Designing a nanobody against a Bacillus cupin domain-containing protein

The target was a cupin domain-containing protein from Bacillus: MIEDDGNYMTCPFIPFDNETKFEVYKMEIKSGGVHKSNPHYKGVKEYVFVSTGNIEIEIEDKVYRASSGEAVVFPGDVYHTYKNIGETTVSTFILFFYPNR

The binder began as this nanobody, numbered sequentially rather than by an antibody scheme: EVQLVESGGGLVQTGGSLRLSCTASGSISSFDFMGWYRQVPGTQYELVAGIFSGGNILYEDSVKGRFTISRDNAKNTLYLQMNSLKPEDTGMYYCAGLSLELVKMSWGQGTQVTVSS

Co-folded model of the target and the binder:
Amino acid sequence: MIEDDGNYMTCPFIPFDNETKFEVYKMEIKSGGVHKSNPHYKGVKEYVFVSTGNIEIEIEDKVYRASSGEAVVFPGDVYHTYKNIGETTVSTFILFFYPNR
Amino acid sequence: EVQLVESGGGLVQTGGSLRLSCTASGSISSFDFMGWYRQVPGTQYELVAGIFSGGNILYEDSVKGRFTISRDNAKNTLYLQMNSLKPEDTGMYYCAGLSLELVKMSWGQGTQVTVSS
């Protein structure tokens, strides 16, 4: 799935596998981009692997930051917001793990 | 950190075969997923073939029956056997590995495959 809404873009990278219960998308956010995400299914864990650039992830009242080569792991079943407060496009891979599926 | 190095690309005629190898600097048994991706100029990367730690294998529809992914854990190597090659298979081929335990996505530098008519 590829979305091009100017500042935020995703596309499939690894399709869901029923045995390991995860899927992966590539996500890019241009400088200054903000994307608010609704909660995913209950119990989902989300891994954001930063390839290039810098990302800020706001999860409830907490803020996490990650740069190239780093990752953030958090509960994907709560509201969360991706922000690119840097000056270059951030490129990431987002993995969703569905333990209850 | 596990480094991945691809080899085996080259120039081949339509109908020919190539075998790509991806050798890891460490154990590949720790990857939850390993795969081959290709990029044709002007396009995004696409998954060609992948293997999950549980043994499930995926192929992109256009390569099914022609390509075979396999791995040799003792040699820390992932393979892609590419038969019946077509010009549409031309691209830069990359090996990737995902470890949830290490929270790491590893990529190779790529190997060029060019299929001439």

Every structure and outcome here was computed, and none was measured.

The first design combined three substitutions, F33P/G54M/V103A. The binder's F33, in CDR1, had rested against target I14 and F22, its G54, in CDR2, had grazed target E19 and T20, and its V103, in CDR3, had met target Y47 and V73. The predicted effect was strongly negative. The complex could no longer be modelled reliably, and with three changes at once, we could not blame any single one.

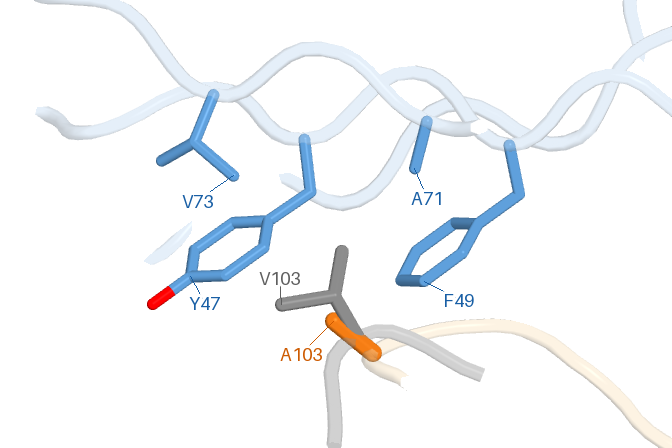
V103A laid onto the earlier pose near target Y47 and V73, with the old side chain gray, the new one orange and target residues blue. Dashes in these pictures mark polar contacts in a single prediction; the text counts only contacts that most of the models share.

Back on the starting sequence came F33L/N56Q, replacing the ring against target I14 and F22 and a CDR2 asparagine that hydrogen-bonded to target D17. This gave a large predicted loss, with no dependable pose. Leucine reshaped a hydrophobic contact and glutamine moved an amide outward by one carbon, so either could have spoiled the fit.

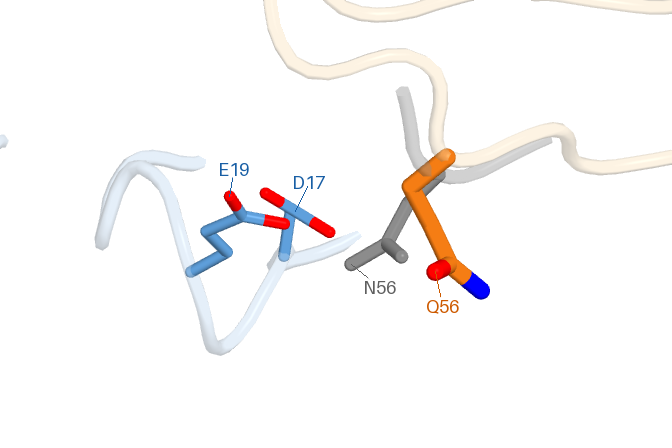
N56Q laid onto the earlier pose beside target D17 and E19.

Next, G54N put a side chain on the glycine that skimmed target E19 and T20. It was expected to hurt, so the starting design stayed. The binder's placement became uncertain, leaving no contacts to explain why.

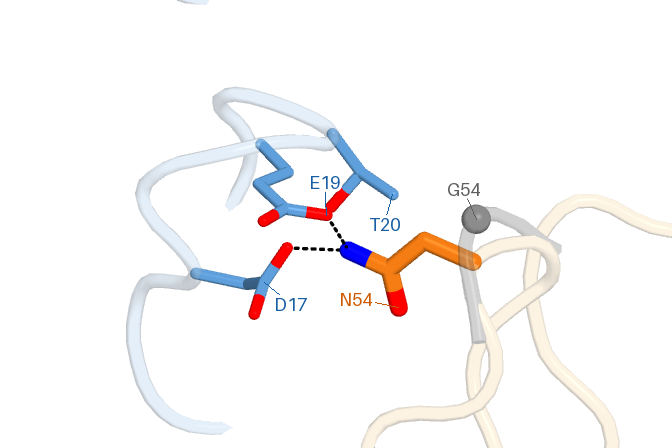
G54N with target D17, E19 and T20.

Then V103A was tried alone, trimming the valine that lay against target Y47 and V73. The predicted effect was about neutral, and the substitution was not kept. Alanine held on to Y47 and gave up V73, which suggested that the V73 contact was dispensable, and that the first design's trouble involved its other substitutions.

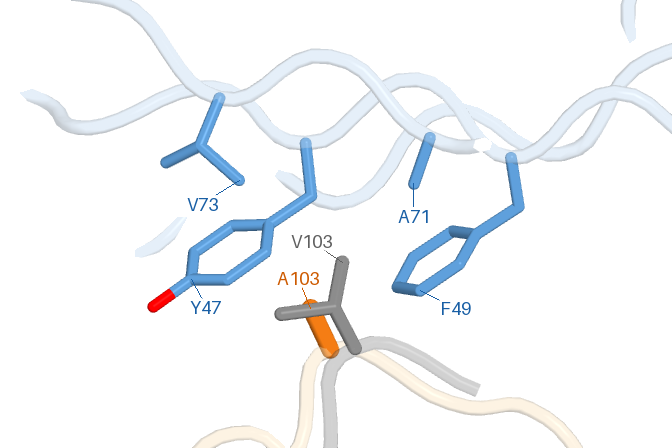
V103A among target Y47, F49, A71 and V73.

One position along CDR3, K104S replaced a lysine that only brushed target F49 and G69. This was a predicted gain, and it became the best design so far. Serine retained just a glancing contact with F49, so new packing did not account for the result. Perhaps a long, charged side chain had been a burden at the edge of a hydrophobic surface.

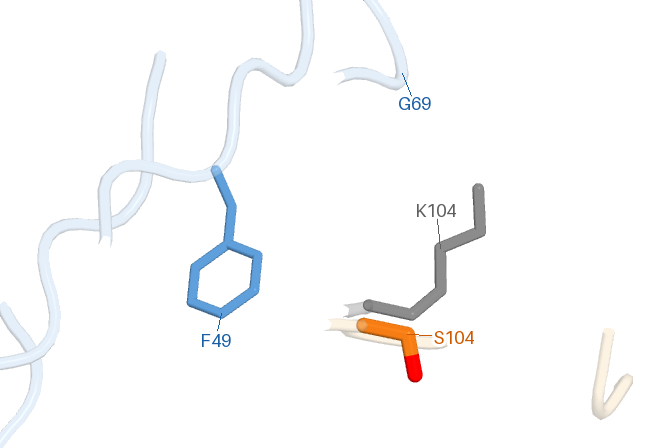
K104S near target F49 and G69.

With S104 carried forward, F52Y added a hydroxyl to the CDR2 ring that sat against target I14, D17 and F22. The change was expected to reduce affinity sharply and was dropped. No trustworthy pose emerged. One reading was that, with the neighbouring side chains as they then stood, the hydroxyl had no comfortable place to go.

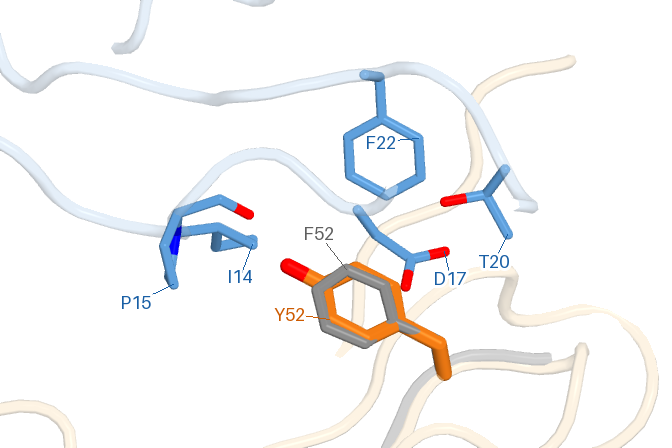
F52Y laid onto the earlier pose among target I14, D17, T20 and F22.

What about F33L by itself, exchanging the ring on target I14 and F22 for a smaller, branched side chain? The predicted loss was large, and phenylalanine stayed. The model offered no reliable arrangement to inspect, but in this background, being hydrophobic was apparently not enough at position 33.

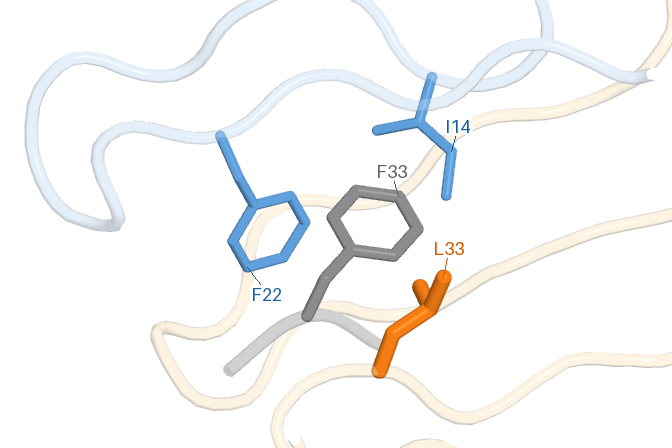
F33L beside target I14 and F22.

L58A shortened the CDR2 leucine that leaned on P15 in a target loop. Predicted affinity hardly moved, and leucine was retained. Alanine scarcely reached the proline, so that contact probably contributed little.

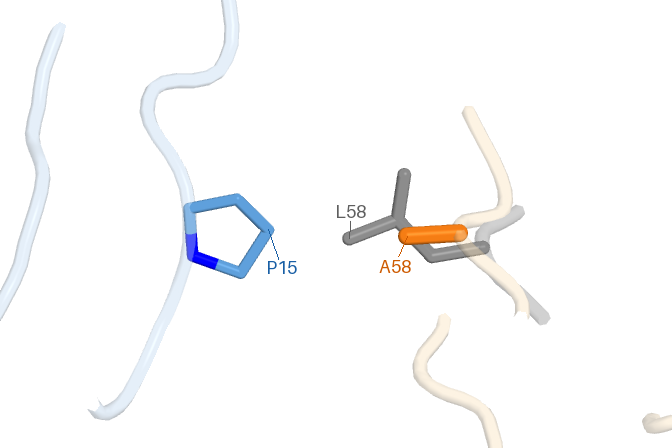
L58A next to target P15.

With G54T we returned to the glycine lying loosely by target E19 and T20. The predicted effect was negative, leaving the K104S design in front. Yet threonine both packed against E19 and hydrogen-bonded to it. The contacts did not explain the loss, a useful reminder that an added hydrogen bond need not improve a design.

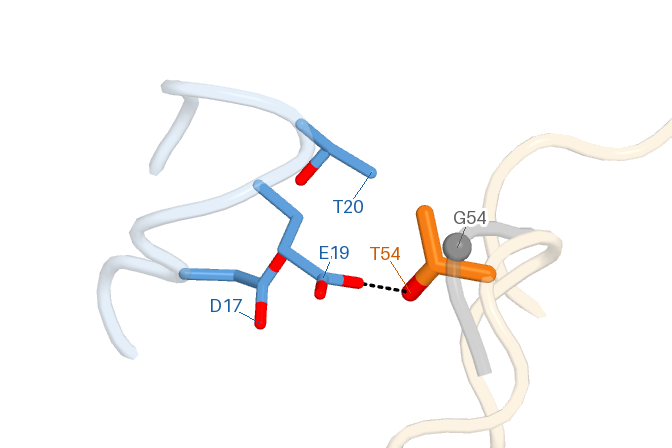
G54T alongside target D17, E19 and T20.

G54H/L98I changed that same glycine together with a CDR3 leucine nestled against target F22, F49 and L95. The pair was expected to help, and both joined S104 in the best design so far. Histidine hydrogen-bonded to target D17 and lay against E19. Isoleucine made only light contact with target I14, V24 and L95, and the binder's F33 lost its packing on target F22. A ring able to donate a hydrogen bond may have suited the acidic loop, but neither substitution was tested alone, so the credit belonged to the pair.

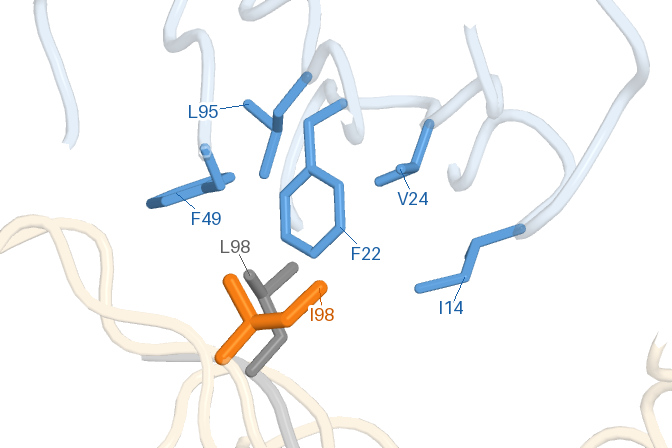
L98I surrounded by target I14, F22, V24, F49 and L95.

On that new background came F33L/F52Y/M105F. At this point the binder's F33 touched target I14, its F52 touched target I14, D17, T20 and F22, and its M105, in CDR3, lay among target F13, F49 and F93. The combination was expected to enhance affinity, and all three were carried forward.

L33 now reached both I14 and F22 on the target, Y52 kept the polar loop residues D17 and T20, and F105 set a ring among the same three target phenylalanines. Contacts shifted elsewhere too. The framework residues Y37 and Y45 picked up target I14 and F13, respectively, and binder I98 settled against target L95, while binder D32 let go of target F22. Remember that F33L and F52Y had each been a large predicted loss alone. Aromatic packing by F105, the earlier changes at 54 and 98, or the pairing of L33 with Y52 might have made them acceptable, but this design could not separate those possibilities.

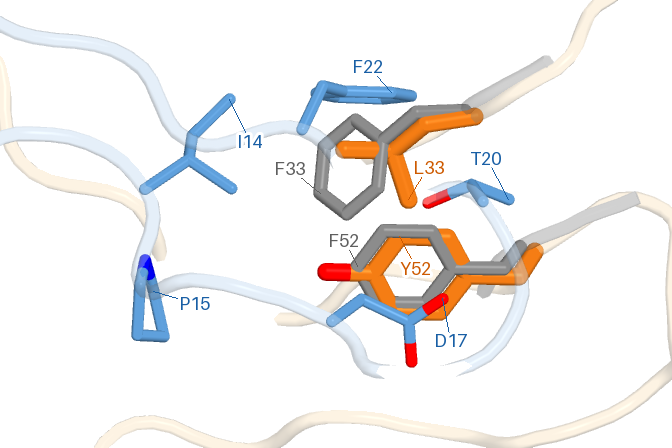
F52Y and F33L with target I14, D17, T20 and F22.

Y52E then put a carboxylate in place of the tyrosine resting on target D17 and T20. It was expected to hurt badly, and tyrosine stayed. Glutamate still touched T20, but it brought a negative charge close to target D17 and E19, and binder L58 lost its contact with target P15. Repulsion from the acidic loop was the likely reason.

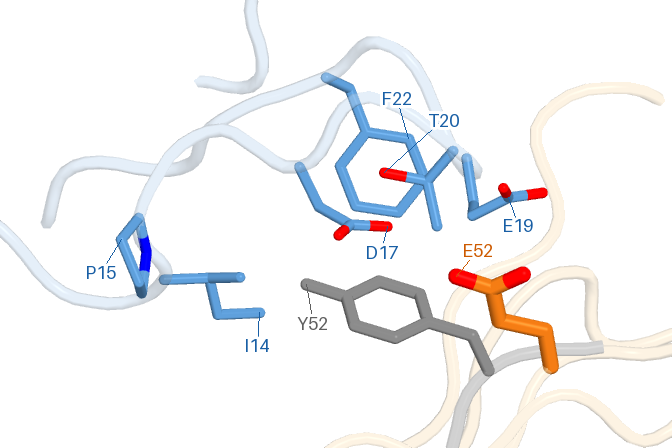
Y52E near target P15, D17, E19 and T20.

S104A removed the hydroxyl from the serine that just reached target F49. There was essentially no predicted change, so serine remained. Alanine grazed F49 in the same way, and binder I98 gained a contact with target F22. The hydroxyl seemed unimportant, which fitted the idea that the earlier gain had come from removing lysine.

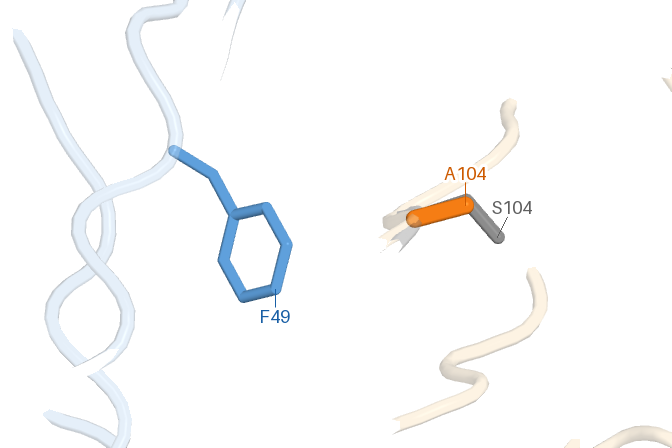
S104A beside target F49.

L33V/Y52N/I98L altered all three CDRs, at residues that had met target I14 and F22, target D17 and T20, and target L95, respectively. The result was a heavy predicted loss, and the design was set aside. No convincing complex was found. Shrinking positions 33 and 52 together may have left too little surface against the target, although the return to leucine at 98 could also have mattered.

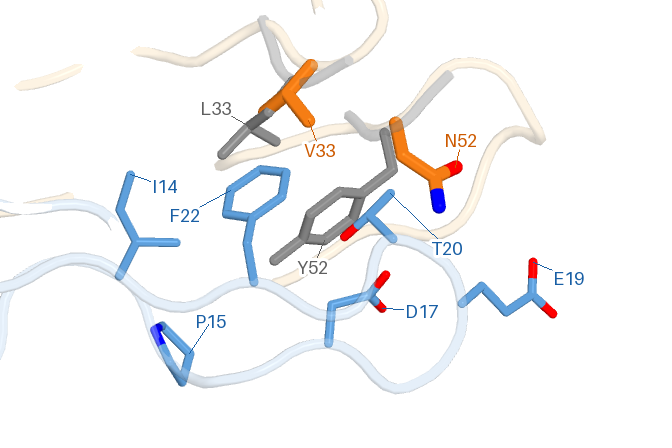
Y52N and L33V laid onto the earlier pose near target I14, D17, T20 and F22.

H54G/V103L/F105M restored two starting residues and enlarged the valine. The histidine had rested on target E19, the valine on target Y47 and V73, and the phenylalanine on target F13, F49 and F93. The predicted effect was severely negative, and none of it was kept. The nanobody adopted a different pose, in which G54 had no consistent partner, L103 brushed target F13 and F93, and M105 lay against target C11 and F13. The two rings may have helped hold the earlier orientation, or the larger residue at 103 may have disturbed it.

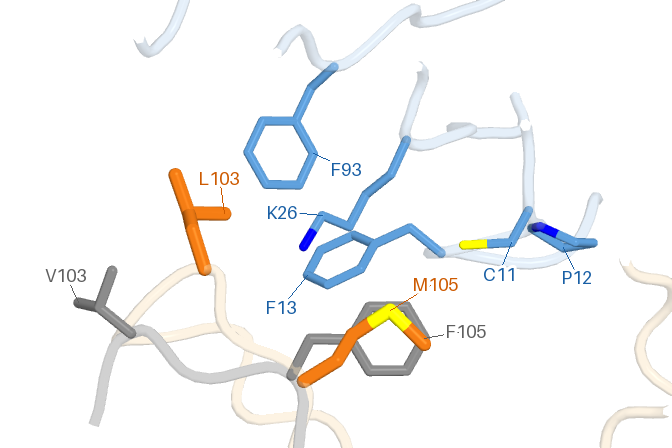
F105M and V103L near target C11, F13 and F93, with the old binder laid onto the new pose.

L58I/V103M exchanged the leucine on target P15 and the valine on target Y47 and V73 for other hydrophobic residues. This pair was expected to reduce affinity and was not adopted. Isoleucine still met P15, while methionine spread across target Y47, A71, V72 and V73. Wider contact had not brought a better prediction, and the contacts did not reveal which substitution was responsible.

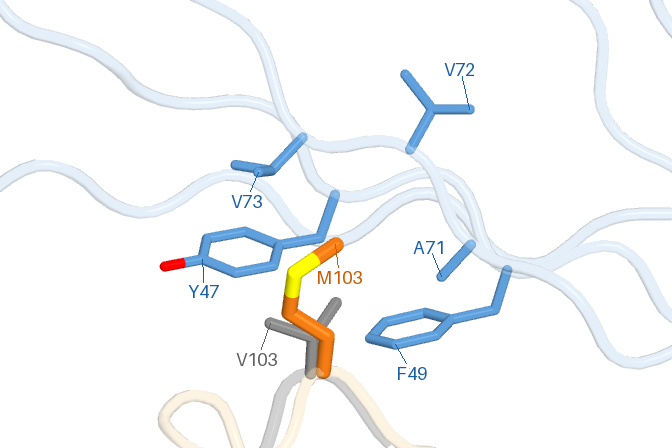
V103M among target Y47, A71, V72 and V73.

L100F enlarged the CDR3 leucine that sat among target F22, Y47, L95 and F97. A large predicted loss followed, so leucine stayed. The binder could not be placed with confidence. Although the surroundings were mostly aromatic, a rigid ring was probably too bulky or ill-shaped for the space that leucine filled.

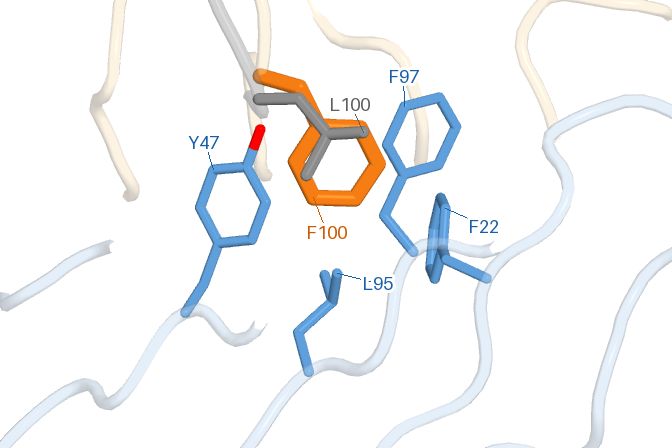
L100F laid onto the earlier pose among target F22, Y47, L95 and F97.

The best design overall therefore carried F33L/F52Y/G54H/L98I/K104S/M105F. It was a large predicted gain over the start, with a confidently modelled interface.

Its sequence was: EVQLVESGGGLVQTGGSLRLSCTASGSISSFDLMGWYRQVPGTQYELVAGIYSHGNILYEDSVKGRFTISRDNAKNTLYLQMNSLKPEDTGMYYCAGISLELVSFSWGQGTQVTVSS

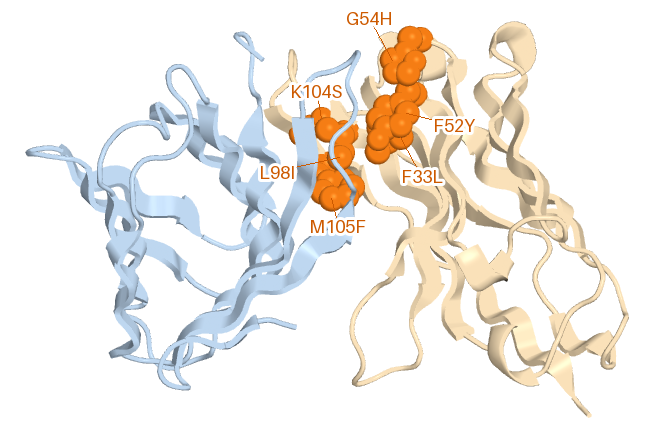
The whole final complex, with the target pale blue, the binder pale orange and the side chains that differ from the start as orange spheres.

So what did this target want from a binder? Across its strands, the predictions favored hydrophobic side chains of well-matched shape. The binder's F105 and W107 covered target F13 and F93, with F105 also reaching F49, and the framework's Y37 and Y45 joined them around target F13. Aliphatic residues did the rest, with binder L33 on target I14 and F22, binder I98 on target L95, binder L100 among target F22, Y47, L95 and F97, and binder V103 on target Y47 and V73. At the target's acidic loop, the favored design offered polar rings, Y52 and H54. Position 104 did best with a small residue, while 58 and 103 each tolerated alanine.

The predictions argued against a negative charge at 52, phenylalanine at 100, lysine at 104, and asparagine or threonine at 54. Larger residues at 103 appeared only in losing combinations. Above all, they favored judging positions 33 and 52 together with the rest of the interface, since substitutions that were expected to hurt alone ended up in the best design.